Student: The target is the putative auto-transporter adhesin head GIN domain-containing protein from the Erythrobacter/Porphyrobacter group.

Target sequence: MTSVLVHRIPMFGSLAVSACALSACEGGNMQINGQEGVPLSQLEMTGAVPSEVVLASGDTVIVSDGTTFSVKVEGTDTDSLRFVRDGAVIGVTRVDGWEGEPNATVRITMPPPREVVIAGSGTIRAQSLAPTADVSIGGAGTVEFGRVAAEKLGINIGGSGTVRGAGTARQLEVLIGGTGDVAMPGLKAESAEVSIGGNGDVEFASDGTVEANIGGAGDVKVSGSAKCTVNSFGSGTLTCSPAAALPAPAAAAAPAVPVAPARTAQ

Starting minibinder: MVRIEVELPDGVKVEIDDDGNVEIKTPDGEEIKMRARNIKAKEGDIVEKFIIEFYHDNRKHFVVIEVDENGNYKVYYASSPRRR

Predicted starting complex, target first:
């Protein structure tokens, strides 16, 4: 076991040849969570199915609902794609040193993910998400998801990402540390908390409660009849206004106008 | 051995060692140990990223650290909600 690749390292020039071949044939080692990526032909698709998707390149990943796990690729330069399977994670990246255009599409079939992560500039399109799910962008990428029915949905943007989606969420939490765009006019939240440290724009619907904390110049637009509270420390705004097929309506829903019925409770 | 050390605006310190282990030290003296989501992949000048999500006092903290070819790094951070 201590194998002996070692066993006869000293035995001979054949080992030197192996070292030369190693250094001559490899691109760099791309890693997700310390695991090196493998070409598609070496990706194990059997066993436990993943629940987390990580994209570390500029390519496109399309996630479709299924009970099994499979991966197909199309587009250009697909031989330079690398895949990581580590526990519940399926990761997609490129071989180190690759300088082509990221025009591959990776089609993944799996159960609705609990976590979708972009660490690059690429795009993930998910058919749906798990009832408790997080969407995280640590770069400049885009996540789109189809109609969801979430108990908890977290959206985290640490760069200049874009998120689009629709459906319902009992609890919505949006965190933006950079310059993000969260465009979900078709997503209805019962309870929402939005925190923007930089310059982000957030749009969604609510008839329940919304709290926004805005440090920079971000704008939060909420359609519906939600009770809205804002703490703004810059030029950012929270606009909450009735949804009637819903243009971008007025500051008239400003927090200073508690609903008249509440006042008539004289 | 600590490789990266970042102090966030609210006084939380994030330390990452050579093995990708993360230690988070809060101003109130708590320590949180975890592993970052670590991506070694080149895109432009960026060669490595750490994506870190943790909870302290029922607040979520989200940190992204980008490392360039020269070993310099840039930090993006958000937490919810801030104490006013």
């Amino acid at each position: 076991m201590t194998s002996v690749l070692v066993h006869r390292i000293p035995m001979f020039g054949s080992l030197a040849v192996s070292a030369c071949a190693l250094s001559a044939c490899e691109g760099g080692n791309m890693q997700i969570n310390g695991q090196e990526g493998v070409p598609l032909s070496q990706l194990e698709m059997t066993g436990a199915v993943p629940s987390e998707v990580v994209l570390a390149s500029g390519d496109t990943v399309i996630v479709s609902d299924g009970t099994t796990f499979s991966v197909k690729v199309e587009g250009t330069d697909t031989d330079s794609l690398r895949f990581v399977r580590d526990g519940a994670v399926i990761g997609v990246t490129r071989v180190d040193g690759w300088e082509g255009e990221p025009n591959a599409t990776v089609r993944i079939t799996m159960p609705p993910p609990r976590e979708v992560v972009i660490a690059g500039s690429g795009t993930i399109r998910a058919q749906s998400l798990a009832p408790t799910a997080d969407v995280s962008i640590g770069g400049a990428g885009t996540v789109e998801f189809g109609r969801v029915a979430a108990e908890k949905l977290g959206i985290n943007i640490g760069g200049s990402g874009t998120v689009r989606g629709a459906g319902t969420a009992r609890q919505l939490e949006v965190l933006i540390g950079g310059t993000g765009d969260v465009a979900m006019p078709g997503l209805k939240a019962e309870s929402a908390e939005v925190s923007i440290g930089g310059n982000g724009d957030v749009e969604f619907a609510s008839d329940g409660t919304v709290e926004a904390n805005i440090g920079g110049a971000g704008d939060v637009k909420v359609s519906g009849s939600a009770k809205c509270t804002v703490n703004s420390f810059g030029s950012g705004t929270l606009t909450c206004s009735p949804a009637a097929a819903l243009p971008a309506p007025a500051a008239a829903a400003a927090p200073a106008v508690p609903v008249a019925p509440a006042r008539t409770a004289q | 051995m600590v490789r990266i050390e970042v102090e966030l605006p609210d006084g939380v310190k994030v330390e990452i060692d050579d093995d990708g282990n993360v230690e988070i030290k809060t101003p109130d003296g708590e320590e949180i140990k975890m592993r970052a989501r670590n991506i070694k992949a080149k895109e432009g000048d960026i060669v490595e990223k750490f994506i870190i999500e943790f909870y302290h006092d029922n607040r979520k903290h989200f940190v992204v650290i980008e490392v360039d070819e020269n070993g310099n790094y840039k930090v993006y951070y958000a937490s919810s909600p801030r104490r006013r």

Tutor: Every structure and outcome we discuss is a computed prediction, with no measured affinity behind it.

Student: Is binding to the target enhanced by the binder's K42->R/P81->S variant?

Tutor: Yes, predicted binding is enhanced, and this becomes the reference. Binder P81, in a loop, only rests against target E193 and N213. Serine brings a hydroxyl and a backbone NH, and hydrogen bonds to both. Position 42 remains peripheral, so serine is the likelier contributor, though the substitutions are not separated.

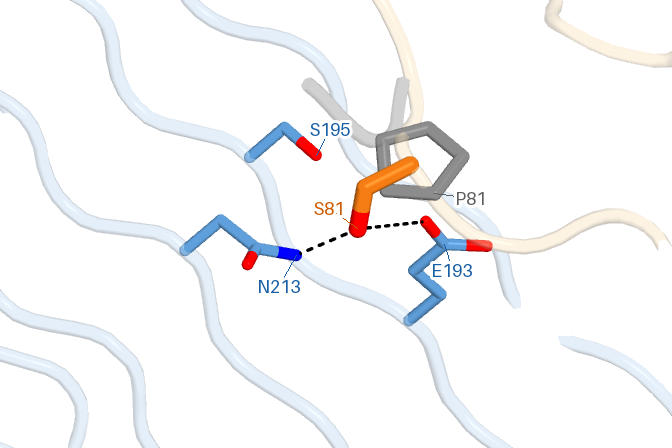
P81->S beside target E193, S195 and N213, with the old side chain gray, the new one orange and target residues blue. Only one of the repeated predictions is pictured each time, with dashes for its possible hydrogen bonds; the text counts only contacts that most of the models share.

Student: Give me a call on Y76->W/R82->F: keep, cut, or indifferent?

Tutor: Cut; predicted binding worsens. Binder Y76, on strand 8, lies over target G158, G159 and G177, and tryptophan also reaches G178. Binder F82 meets target K152 and E173, where arginine had no lasting contact. The added contacts do not explain the decline.

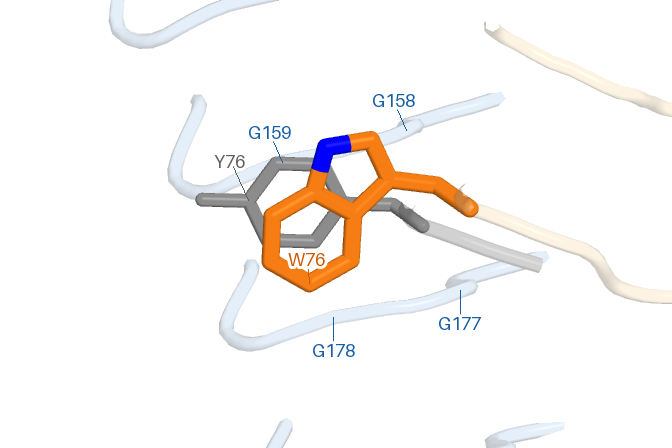
Y76->W with target G158, G159, G177 and G178.

Student: Does K60->L/R83->Y bind more tightly than the reference?

Tutor: No; predicted binding is much weaker. Binder K60, on strand 7, forms salt bridges with target D134 and E173 and a hydrogen bond with N156. Leucine keeps only a contact with target L175. Binder Y83 gains a hydrogen bond to target E173, but removing a positive charge from this acidic patch probably outweighs that.

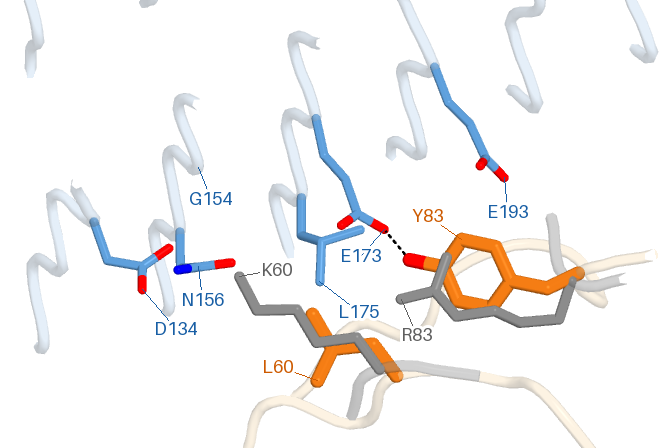
K60->L/R83->Y near target D134, N156, E173, L175 and E193.

Student: Is I39->M/K40->S a weaker or stronger partner for the target?

Tutor: Far weaker, the prediction suggests. On binder strand 5, I39 sits against target A119 and K40 pairs its backbone with target Q31. Their replacements only graze the target, the pose moves, and binder N38 loses its hydrogen bonds to target N33. Isoleucine favors strand geometry, so its loss may help undo this pairing, but either substitution could be responsible.

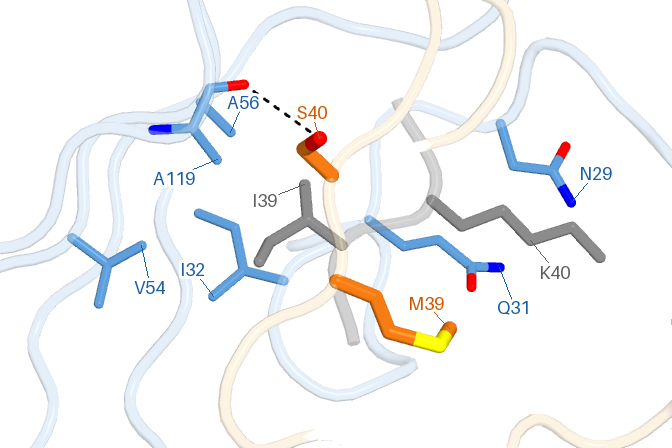
I39->M/K40->S near target Q31, I32, A56 and A119.

Student: Does I16->V/N38->H lose affinity for the target?

Tutor: No, it gains predicted affinity and becomes the reference. Binder position 16 has no lasting target contact, and H38 keeps the backbone hydrogen bonds that asparagine made to target N33. Elsewhere, binder I39 now meets target I32, and binder I51 meets target A119. Snugger seating may explain the gain, though neither substitution can be singled out.

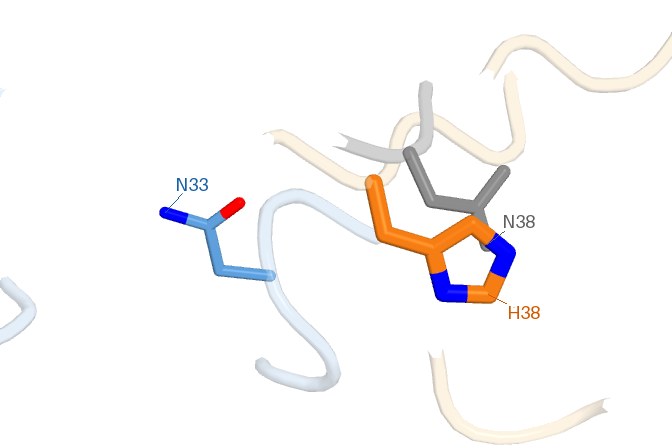
N38->H beside target N33.

Student: Is K40->R/E43->R worth synthesizing if my goal is tighter binding?

Tutor: No, it is predicted to bind far worse. Binder R40 keeps the backbone pairing with target Q31 but no longer nestles against it. In the following loop, E43 lay against target G120 and hydrogen bonded to S121; arginine instead forms a salt bridge with target E99, and the binder shifts. The new bridge may come at the expense of the original fit.

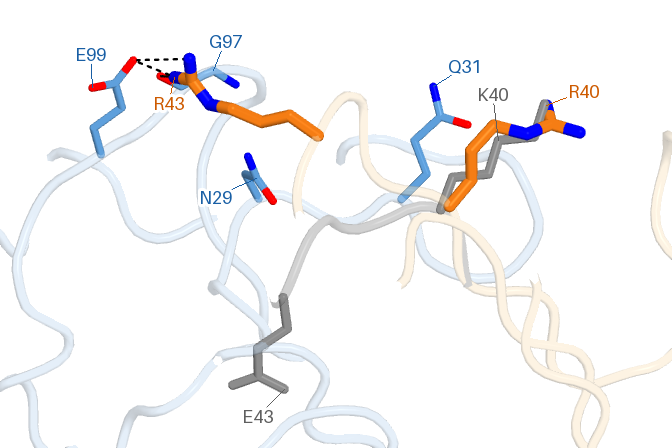
K40->R/E43->R near target N29, Q31, G97 and E99, with the old binder laid onto the new pose.

Student: Does K49->R/S80->V enhance binding?

Tutor: No, predicted binding is essentially unaltered, so the reference stays. On binder strand 6, K49 hydrogen bonds to the backbone of target A119 and G138; arginine keeps the G138 bond. Binder V80 fits more closely than serine against target L175, E193 and S195, but the pose shifts and binder S81 loses its backbone bond to target E193. Gains and losses may cancel.

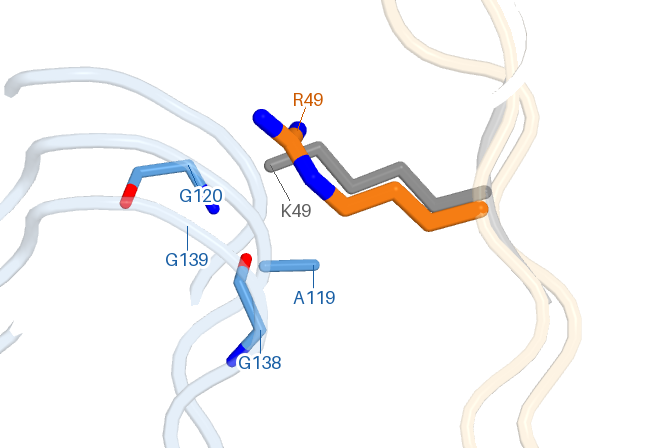
K49->R with target A119, G120, G138 and G139.

Student: What about A41->L/E53->K: keep, cut, or indifferent?

Tutor: Keep; predicted binding improves, making this the reference. Binder E53, on strand 6, faced like charges in target E115 and D134, and lysine turns that repulsion into salt bridges. With the pose adjusting, binder L41 pairs its backbone with target N29, extending the pairing along strand 5, whereas alanine hardly touched the target. Both substitutions plausibly help.

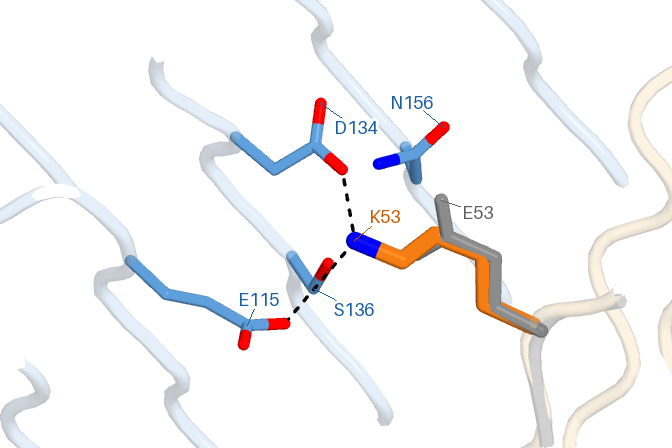
E53->K with target E115, D134, S136 and N156.

Student: Does E5->W/S80->T bind more tightly than that reference?

Tutor: No, predicted binding is essentially unchanged, and we leave it aside. Binder position 5 makes no lasting target contact with either side chain. At binder position 80, threonine trades serine's hydrogen bond to target E173 for contact with E193, suggesting that the bond is dispensable.

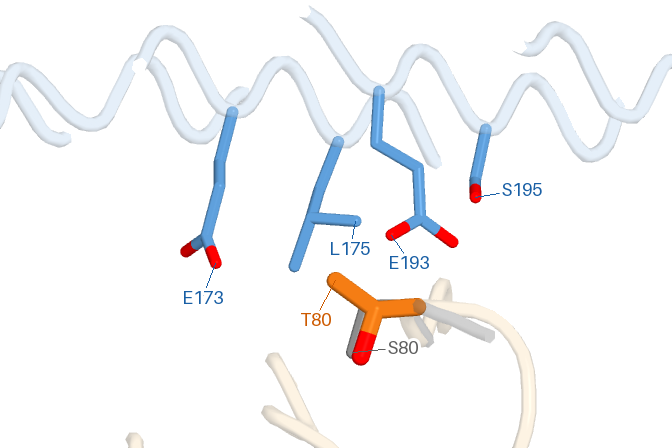
S80->T near target E173, L175, E193 and S195.

Student: Is V2->Y/Y73->N a weaker or stronger partner?

Tutor: Apparently neither, in the model, so the reference stands. Neither binder position engages the target before or after. The pose moves, with binder R82 gaining a backbone hydrogen bond to target E193 and binder S80 losing its bond to target E173, perhaps an even exchange.

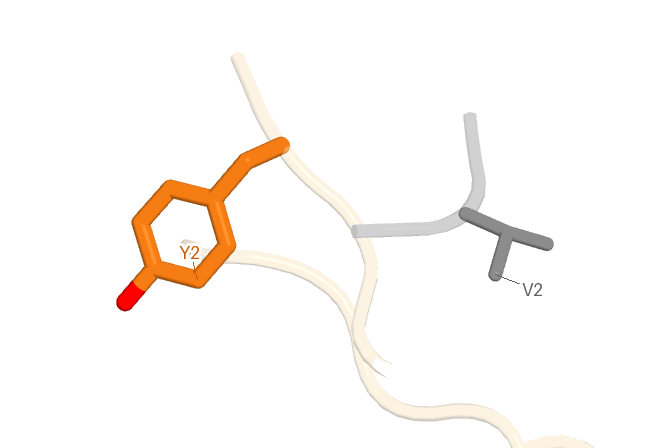
V2->Y, with the old binder laid onto the new pose and no target residue close enough to draw.

Student: Does R3->G/I51->L lose affinity?

Tutor: No, predicted affinity is preserved, and the reference stays. Binder position 3 has no stable target contact. On strand 6, I51 covers target A119 and G138, while leucine keeps only G138. A similarly sized hydrophobic side chain seems adequate there.

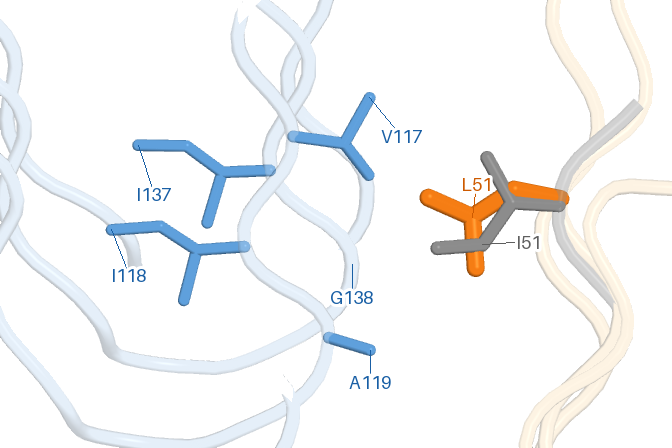
I51->L near target V117, I118, A119, I137 and G138.

Student: Is K49->R/Y73->Q worth synthesizing for tighter binding?

Tutor: Probably not; predicted binding looks unchanged, so we keep the reference. This time binder R49 retains the hydrogen bonds to the backbone of both target A119 and G138, and binder Q73 merely brushes target L5. Lysine and arginine are both long donors that can reach exposed backbone carbonyls, which may be why either serves.

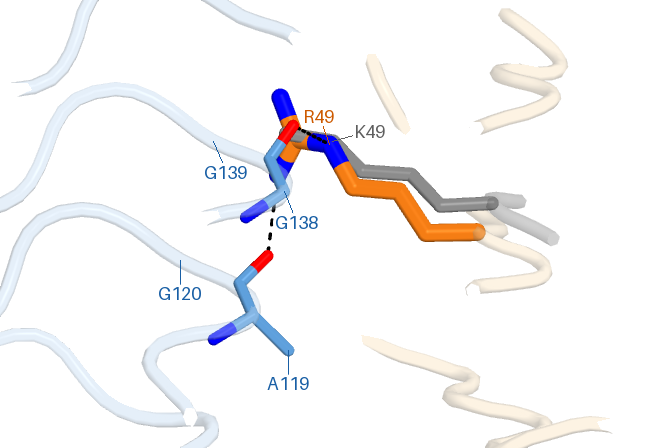
K49->R beside target A119, G120, G138 and G139.

Student: Is binding enhanced by L41->A/Y77->F?

Tutor: No, predicted binding is diminished. With alanine back at binder position 41, the backbone pairing with target N29 disappears, as does binder K40's contact with that residue. Binder position 77 only skims target G177 with either ring. That points to leucine supporting the pairing, although the lost tyrosine hydroxyl could also matter.

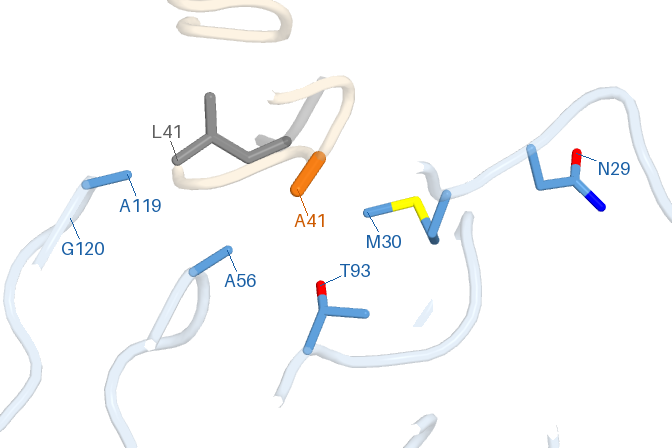
L41->A near target N29, M30, A56, T93 and A119.

Student: Your call on R3->I/R42->H?

Tutor: Indifferent; predicted binding is flat, and the reference stands. Binder position 3 again makes no lasting contact, and H42, like arginine, only grazes target M30. Despite a shift in pose, neither position appears to carry much of the interface.

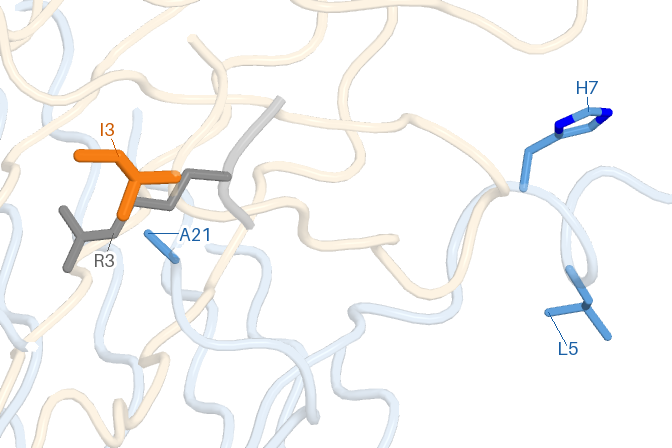
R3->I with target L5, H7 and A21.

Student: Does K53->I/S80->V bind more tightly than the reference?

Tutor: No, predicted binding is about the same, so we pass over it. Binder I53 gives up lysine's salt bridges to target E115 and D134, while binder V80 exchanges a hydrogen bond for close contact with target E173, L175, E193 and S195. Valine may compensate, or the main benefit at position 53 may be simply having no negative charge.

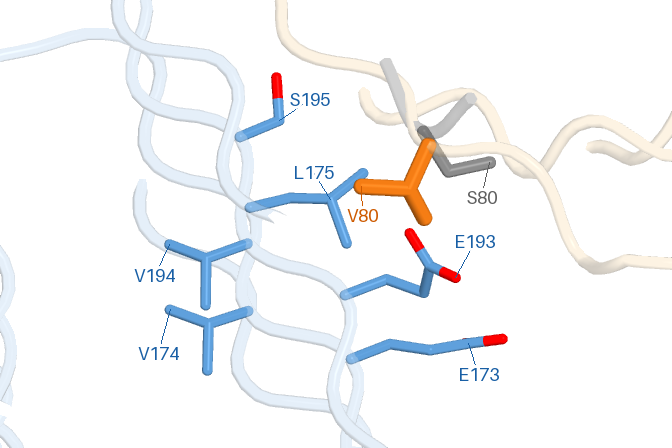
S80->V near target E173, L175, E193 and S195.

Student: Is E5->T/A78->V a weaker or stronger partner?

Tutor: Neither, by the prediction, and the reference stays. Binder position 5 still has no stable contact. On strand 8, A78 sits against target L175 and I176, and valine also reaches G177 and S195, while binder S80 loses its hydrogen bond to target E173. There seems to be room for the extra bulk, but little reward.

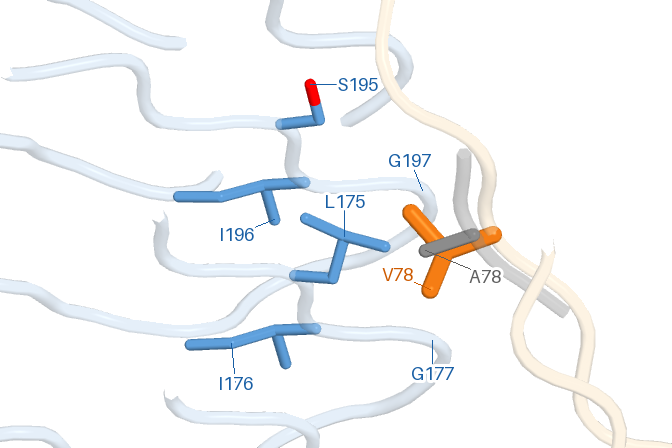
A78->V with target L175, I176, G177 and S195.

Student: Does K40->E/E43->I lose affinity?

Tutor: Yes, predicted affinity is lost. Binder E40 keeps lysine's contacts with target N29 and Q31, including the backbone pairing, and binder I43 touches target G120 just as glutamate did. The contacts do not account for the drop, although both substitutions alter charge.

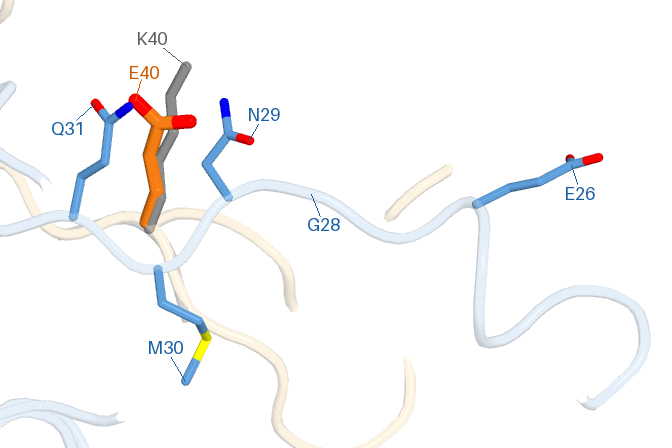
K40->E near target E26, G28, N29, M30 and Q31.

Student: Which design comes out best overall?

Tutor: The one carrying I16->V/N38->H/A41->L/K42->R/E53->K/P81->S. It is predicted to bind far better than the starting design, with a confidently modelled interface.

Final sequence: MVRIEVELPDGVKVEVDDDGNVEIKTPDGEEIKMRARHIKLREGDIVEKFIIKFYHDNRKHFVVIEVDENGNYKVYYASSSRRR

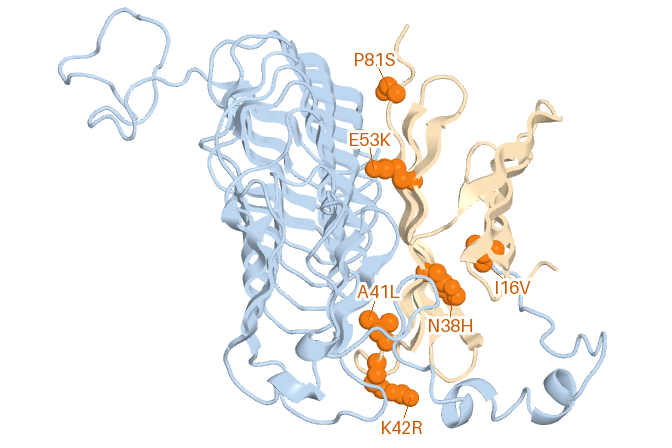
The final complex, with the target pale blue, the binder pale orange and side chains that differ from the start shown as orange spheres.

Student: So what does this target want from a binder?

Tutor: The predictions favor backbone pairing of binder H38, K40 and L41 with target N33, Q31 and N29, with the branched, hydrophobic I39 in between. They also favor positive charge along the target's acidic side: binder R37 against target E52 and E115, and binder K60 against target D134 and E173. Binder position 53, facing target E115 and D134, suits lysine and can tolerate isoleucine.

The target's flat, glycine-rich face is covered by the hydrophobic and aromatic side chains of binder I51, F62, V64 and Y76, with alanine or valine at 78. Lysine or arginine at binder position 49 supplies hydrogen bonds to the target backbone, and a small polar residue, serine, at 81 suits target E193 and N213.

The predictions argue against a negative charge at binder position 53, removing the charge at 60, disrupting the strand pairing, or replacing K40 and E43 together. Extra bulk brings no clear predicted benefit just because it adds contacts. Since every trial pairs substitutions, these preferences for individual positions remain inferences.